# Design review: a minibinder for bacterial nodulation protein L

Target sequence: MENCRKTERERMTNGESFFTNDPQLMEDKKNARILCSRFNSSPEDESLRKALLKQLFGHCGERIAIKPPFHCDYGYNIFAGDDLFINFDCVFLDAAPIRIGEHCMIGPKTCIYAIGHPLDAESRREKIGIPKPVTIGDNVWIGGGVTILPGVSIGDGTVIAAASVVTKSFPDHVVIAGNPAKIIKNIEE

Starting binder sequence: GLEDILKKMYELFLKASKMTEEEFNKEVEEAKQAVRENATPDNKRMAEILYIMIGDLEEYYENR

Predicted structure:
Amino acid sequence: MENCRKTERERMTNGESFFTNDPQLMEDKKNARILCSRFNSSPEDESLRKALLKQLFGHCGERIAIKPPFHCDYGYNIFAGDDLFINFDCVFLDAAPIRIGEHCMIGPKTCIYAIGHPLDAESRREKIGIPKPVTIGDNVWIGGGVTILPGVSIGDGTVIAAASVVTKSFPDHVVIAGNPAKIIKNIEE
Amino acid sequence: GLEDILKKMYELFLKASKMTEEEFNKEVEEAKQAVRENATPDNKRMAEILYIMIGDLEEYYENR
């Protein structure tokens, strides 16, 4: 008899549909909320905040500066490279991996969504989540108030103007702006 | 145009960690002036966005 099934955490992290109300996932979110709460209530203790980020993130590079408050669903699906600056009030919904390269800057109140919902109403009633990873390359400047939708990849050296809504992937070395975001300029190498 | 100014601001972002405060502040003031000189009624919203991003860049520099 073979009745082994993937855990919901495995399904979620692998980009498969999963039940959002799974007890283990709810516990994972509780743990992330506790770590975020400690981070957000420690504005004067940079050493503690850096230690908390290393506990929270799946990978946390060197010289990462995040201005509290910061919020995420799980933490362990956030993989951040070196030299990252994240301004106030950012929210990363990391049901699927959110990968950020090196030398990136993210302005305040930017949201990254790595989770979507089914179009099918029955699946939504059953609490089905659709994880879709987000990938941010190296040397990316994301302005404040940006929304990045599930499944988006942003190429190296790209700039996202403040207040943009990024609904699809974009290549290396472009400037994008607007809602929905569109390429408004190429960046010469 | 304003798109060219944002490209120059990106170049400043890339080199900011290696600049003195005096050098950085000079480049920031030049960027602000360029936005003022290129702003029109037709591109006002983009000009406002660029000013916001200059502020973000200043905070990036302070936390580098």

All structures and effects described here were computed, and none has been confirmed by experiment.

## Trial 1: E59W

E59, on binder helix 3, formed a salt bridge with target K67 and a hydrogen bond with target N87. The calculation disfavored E59W, so the starting sequence remained the working design. The variant could not be placed reliably, but a bulky, uncharged tryptophan was probably a poor substitute for a carboxylate between these polar partners.

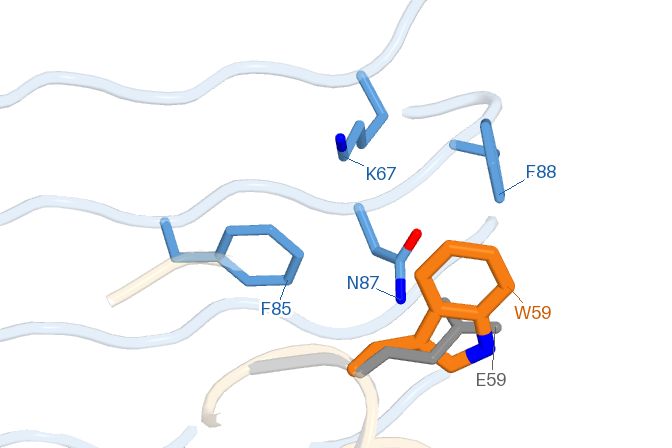
E59W is shown near target K67, F85 and N87, with the old side chain in gray, the new one in orange and target residues in blue. Only one of the repeated predictions is pictured each time, with dashes for its possible hydrogen bonds; some don't hold up in repeat predictions, and the text doesn't count them.

## Trial 2: E11R

E11R reversed the charge at a position on binder helix 1 that had no lasting contact with the target. Predicted binding was essentially unchanged, and the mutation was not kept. R11 formed a salt bridge with target E188, which may have added little because water competes well for exposed charges.

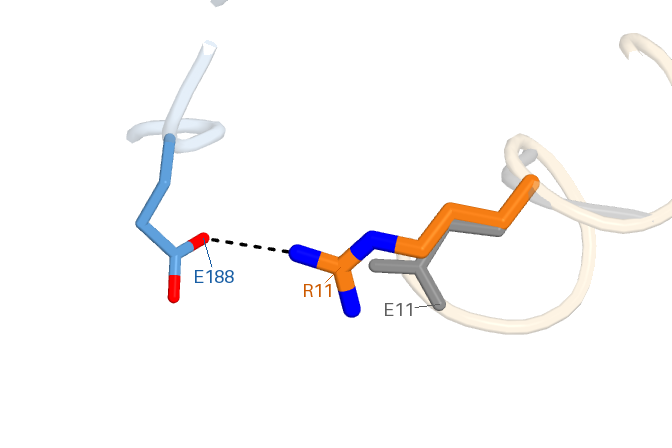
E11R is shown beside target E188.

## Trial 3: K7E and M53R

Binder K7 lay against target I187 and paired with E188, while binder M53 rested on target W141, A161 and A162. Together, K7E and M53R were predicted to diminish binding sharply and were dropped. No dependable pose emerged. Burying arginine's charge in a nonpolar patch was a plausible cause, although the trial did not separate the two mutations.

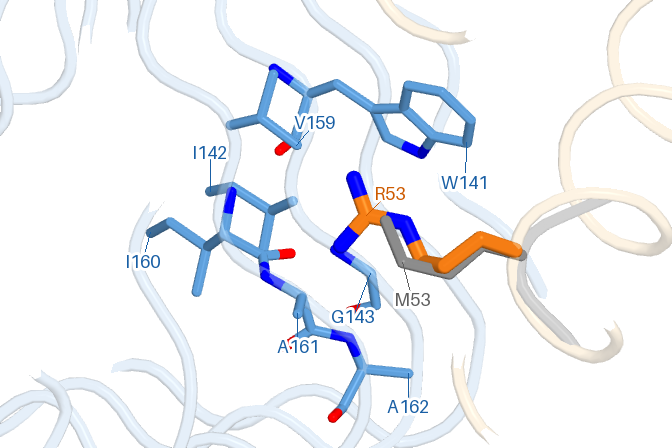
M53R is overlaid on the earlier design's pose, near target W141, A161 and A162.

## Trial 4: S17K

S17, on binder helix 1, made no consistent contact with the target. S17K was predicted to boost binding and entered the working design. The lysine formed a salt bridge with target D83, so its length and positive charge apparently engaged an acidic loop residue beyond the reach of serine.

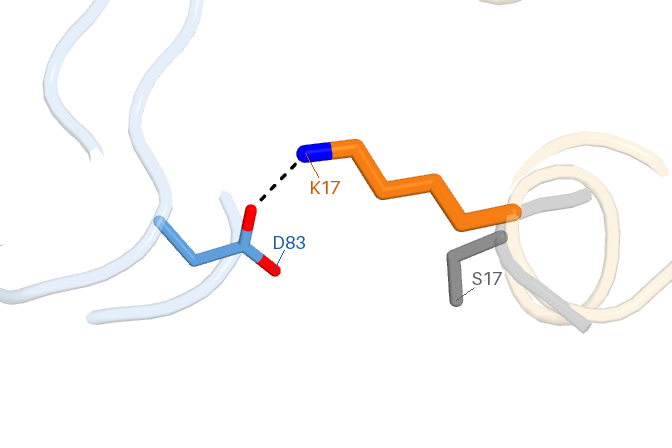
S17K is shown beside target D83.

## Trial 5: I49M

Binder I49, on helix 3, sat against target A162. I49M was disfavored by the calculation, and isoleucine stayed. Methionine touched target A161 as well as A162, so the contacts alone did not explain the result. Holding a more flexible side chain in place may have cost more than the added packing returned.

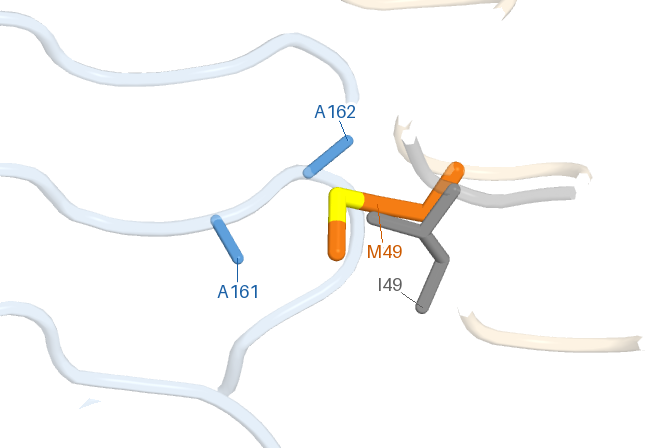
I49M appears with target A161 and A162.

## Trial 6: Y10F and F13E

Binder Y10 hydrogen-bonded to the backbone of target N139 and leaned on W141, G157, V159 and I187. Binder F13 covered target C104, M105 and W141. The calculation strongly disfavored Y10F with F13E, and neither was kept. The variant's placement was uncertain. Y10F removed only a hydroxyl, whereas F13E replaced a ring with a charge on a hydrophobic surface, making it the likelier, though unproven, cause.

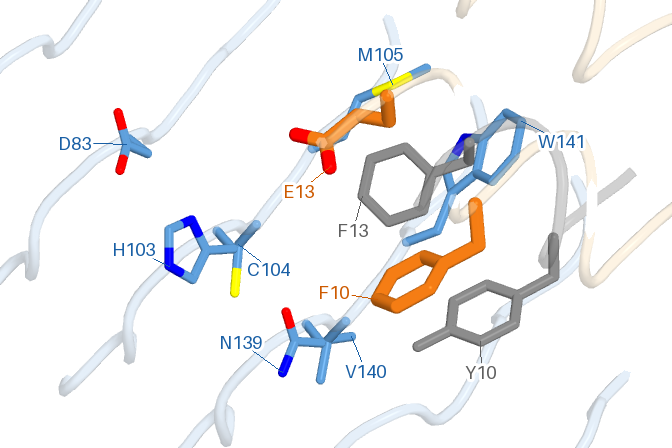
Y10F and F13E are shown with target C104, M105, N139 and W141.

## Trial 7: E3D

E3D shortened an acidic side chain on binder helix 1 that lay along target I184 and K185. It was predicted to diminish binding and was set aside. D3 still touched K185 but no longer reached I184. Since the charge was the same, glutamate's extra methylene probably mattered for packing against this target strand.

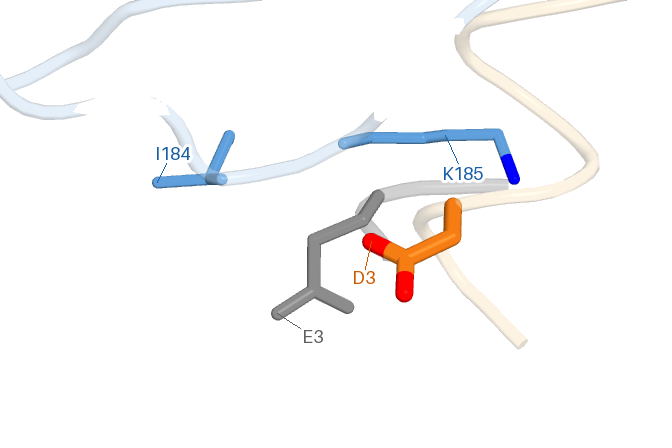
E3D appears beside target I184 and K185.

## Trial 8: Y10N

Y10N replaced the binder tyrosine that bonded to the backbone of target N139 and contacted W141, G157, V159 and I187. The calculation was largely indifferent, and the working design kept Y10. N10 retained only the contact with target V159, while binder F13 gained one with target V140. That gain may have compensated, or the tyrosine may have contributed less than its broad footprint suggested. Either reading fit the suspicion about F13E in trial 6.

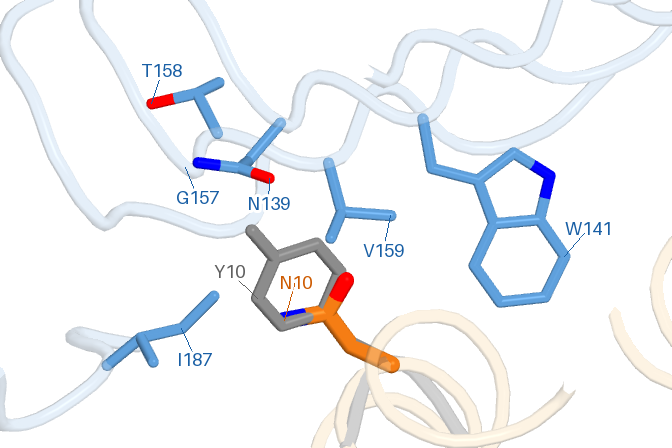
Y10N is shown among target N139, W141, G157, V159 and I187.

## Trial 9: K17M

Binder K17 formed a salt bridge with target D83. K17M, which offered similar length without the charge, was disfavored by the calculation and discarded. M17 found no stable partner, and binder K7 lost its packing against target I187. Reach alone therefore seemed insufficient at position 17.

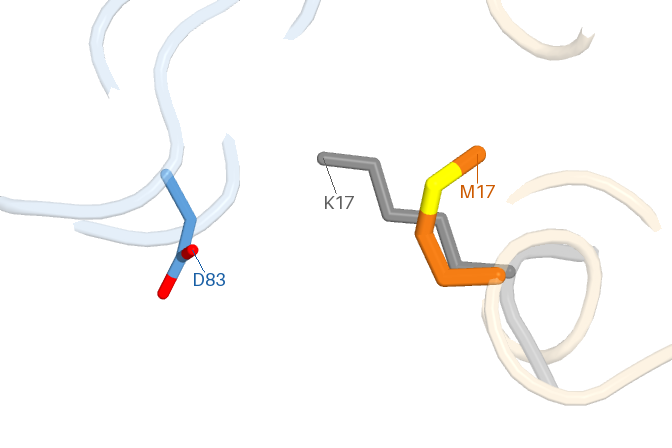
K17M appears next to target D83.

## Trial 10: K17N

K17N exchanged the same lysine, the partner of target D83, for a short neutral amide. This mutation was predicted to diminish binding, so K17 stayed. N17 did not engage the target consistently, although binder D56 picked up a contact with target P108. With serine, methionine and asparagine all trailing lysine, the charge pair was the best explanation for the preference.

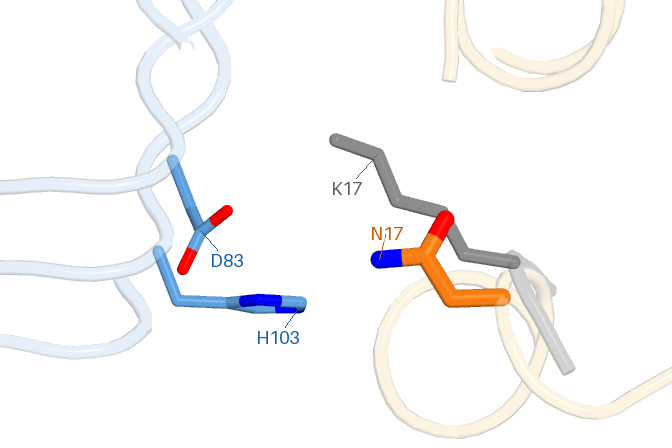
K17N is shown with target D83 and H103.

## Trial 11: Y60M

Y60, on binder helix 3, rested against target F85 and M105. The calculation disfavored Y60M, and it was not adopted. Methionine reached the same residues. Elsewhere, binder F13 and K17 gained packing against target V140 and D83, respectively, while binder Y10 lost contact with target W141. These shifts gave no clear explanation, though a flat ring may have fitted against F85 better than a flexible chain.

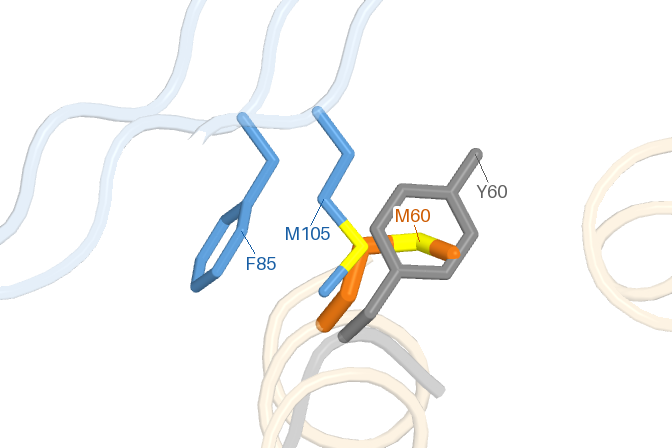
Y60M appears with target F85 and M105.

## Trial 12: E3D and L14M

Binder E3 contacted target I184 and K185, and binder L14 touched target N139. Combining E3D with L14M was predicted to diminish binding, leaving the working design unchanged. D3 gained a salt bridge with K185 but again lost I184, while M14 stayed on N139. Binder F13 gained target V140, but binder L6, K7 and Y10 lost their packing against target V159, I187 and W141, respectively. E3D had been disfavored alone and could have accounted for the result, so the effect of L14M remained unknown.

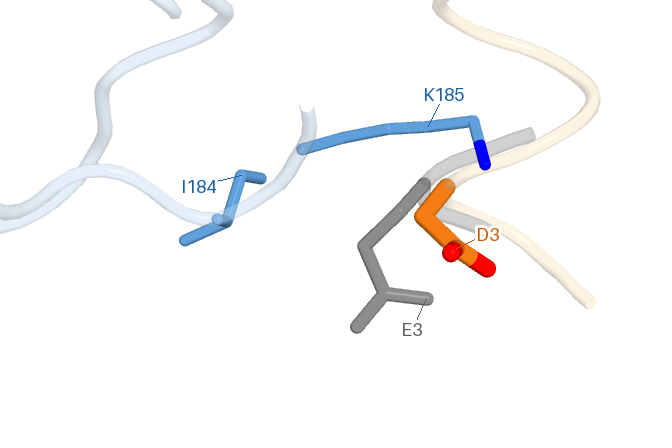
E3D, one mutation of the pair, is shown with target I184 and K185.

## Trial 13: D56E

D56, on binder helix 3, hydrogen-bonded to the backbone of target G144. D56E was predicted to boost binding greatly and joined S17K in the working design. E56 preserved the G144 bond, added a hydrogen bond to target W141 and nestled against target P108 and G143. The extra methylene probably let the carboxylate reach both hydrogen-bond donors while the side chain filled space beside these loops.

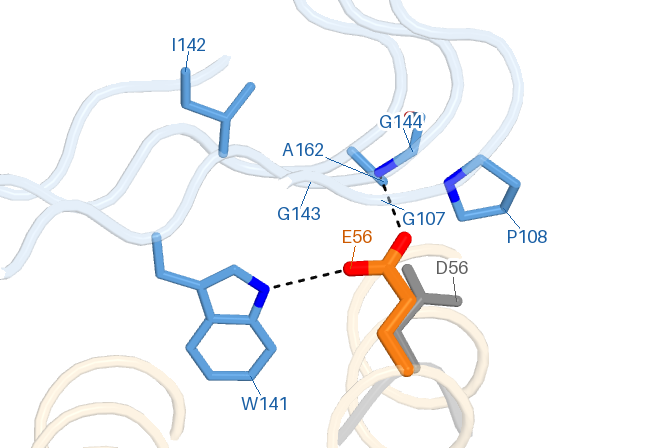
D56E is shown among target P108, W141, G143 and G144.

## Trial 14: K7E and E11R

In the working design, binder K7 lay against target K185 and I187 and hydrogen-bonded to the I187 backbone, while binder E11 had no regular partner. K7E with E11R was favored by the calculation, and both were carried forward. E7 kept the packing and formed a salt bridge with target K185, and R11 bonded to the backbone of target E188.

Replacing a like charge beside K185 with an opposite one plausibly helped. However, E11R had been neutral in an earlier background and K7E was never tested alone, so the gain belonged to the pair. The result also strengthened the suspicion about M53R in trial 3.

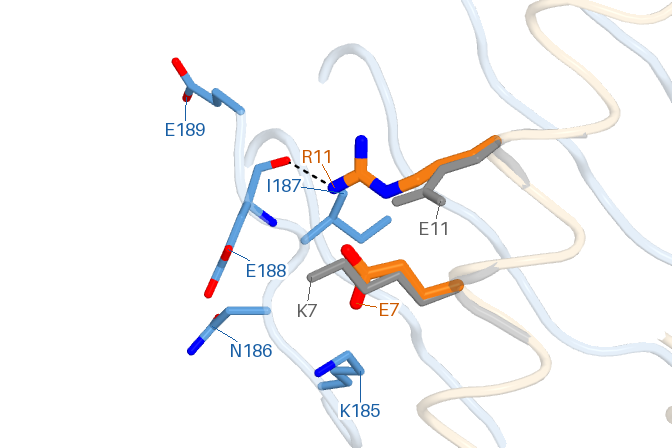
K7E and E11R appear alongside target K185, I187 and E188.

## Trial 15: E59D

E59D shortened the binder glutamate that paired with target K67 and hydrogen-bonded to N87. Predicted binding stayed about level, and E59 was retained. D59 kept the N87 bond and touched target F85 but lost the salt bridge. Taken with trial 1, this suggested that a modestly sized partner for N87 mattered more than direct pairing with K67.

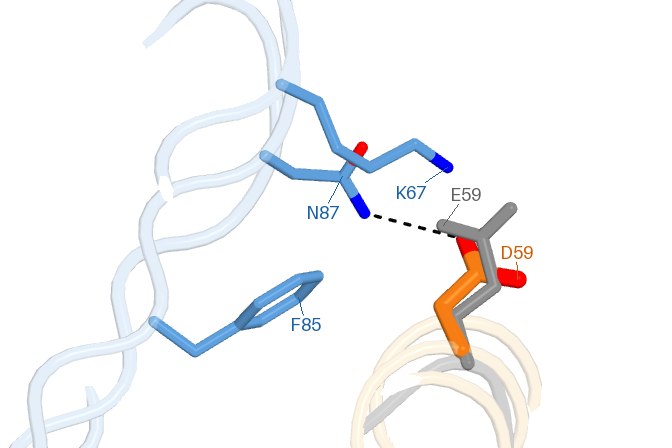
E59D is shown with target K67, F85 and N87.

## Trial 16: R11N and L57Q

Binder R11 bonded to the backbone of target E188, and binder L57 pressed against target W141. R11N with L57Q was heavily disfavored by the calculation and was dropped. N11 had no persistent contact, while Q57 remained on W141. Binder E56 lost its hydrogen bond to W141 and binder L6 left target V159, although binder Y10 and F13 gained contacts with target W141 and N139, respectively. A polar amide may have unsettled the arrangement around W141, but its effect could not be separated from the loss of R11.

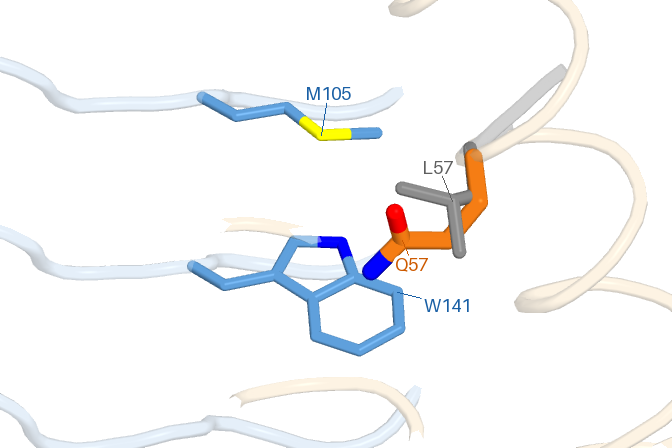
L57Q appears beside target M105 and W141.

## Trial 17: L6F and E59D

Binder L6 sat on target V159 and V175, and binder E59 engaged target K67 and N87. The calculation neither favored nor disfavored L6F with E59D, and the pair was not kept. F6 contacted target A161, V175 and I184, while D59 behaved as in trial 15. Binder F13 gained target N139 and V140, and binder Y10 lost its bond to the N139 backbone. Since E59D alone had been neutral, the larger ring seemed to be tolerated at position 6.

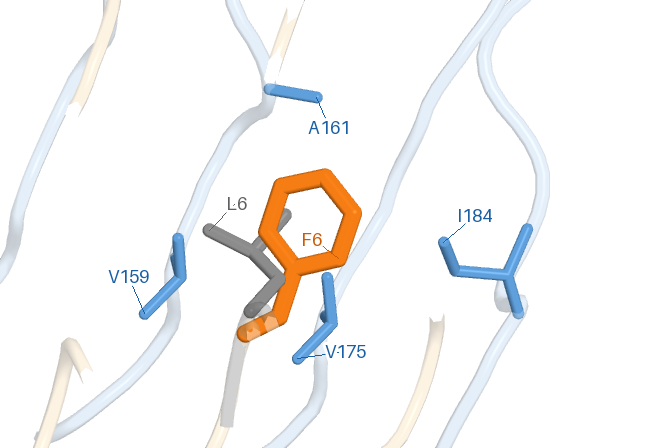
L6F is shown among target V159, A161, V175 and I184.

## Trial 18: L6F and E56V

Binder L6 contacted target V159 and V175, while binder E56 fitted against target P108 and G143 and hydrogen-bonded to W141 and the G144 backbone. L6F with E56V was predicted to diminish binding severely, and neither was adopted. V56 only grazed target M105, G107, P108 and W141. F6 made the same contacts as in trial 17, binder Y10 again lost its backbone bond, and binder M46 gained target I184. Because L6F had appeared tolerable, the likely cause was the short valine side chain, which could form neither of glutamate's hydrogen bonds.

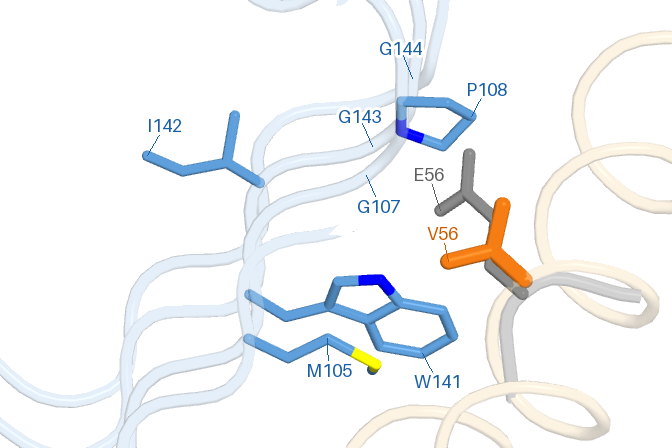
E56V is shown near target P108, W141, G143 and G144.

## The final design

The best design was the one from trial 14, carrying K7E, E11R, S17K and D56E. The calculation strongly favored it over the start, and its interface was predicted with confidence.

Final sequence: GLEDILEKMYRLFLKAKKMTEEEFNKEVEEAKQAVRENATPDNKRMAEILYIMIGELEEYYENR

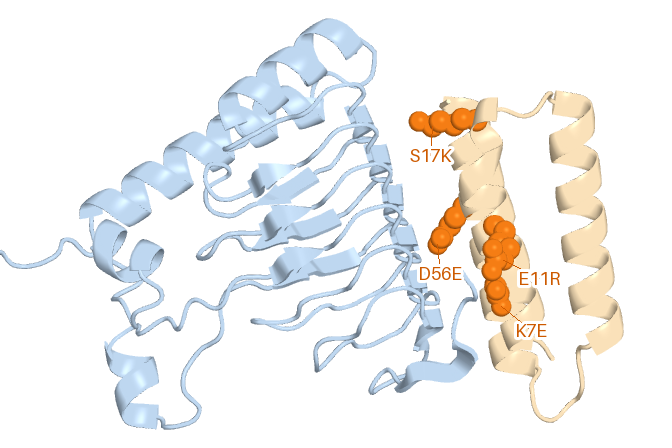
The whole final complex is shown with the target in pale blue, the binder in pale orange and the side chains that differ from the start as orange spheres.

## What this target wants from a binder

The predictions favored a hydrophobic core around target W141, supplied by binder M9, F13, M53 and L57, with glutamate at binder position 56 reaching both W141 and the G144 backbone. That glutamate gave the largest gain from a single mutation. Beside the core, binder I49 and Y60 were each preferred over methionine.

At the edges, the predictions favored long, charged binder side chains: K17 for target D83, E3 for target I184 and K185, and E7 with R11 for the target segment from K185 to E188. Binder positions 6, 10 and 59 appeared more forgiving, accepting phenylalanine, asparagine and aspartate, respectively.

The calculations argued against shortening binder E3 or E56, neutralizing K17 or placing tryptophan at position 59. Variants with charged or polar residues at binder positions 13, 53 or 57 were all predicted to bind far less well, although each carried a second mutation. Keeping those positions nonpolar was the choice the predictions best supported.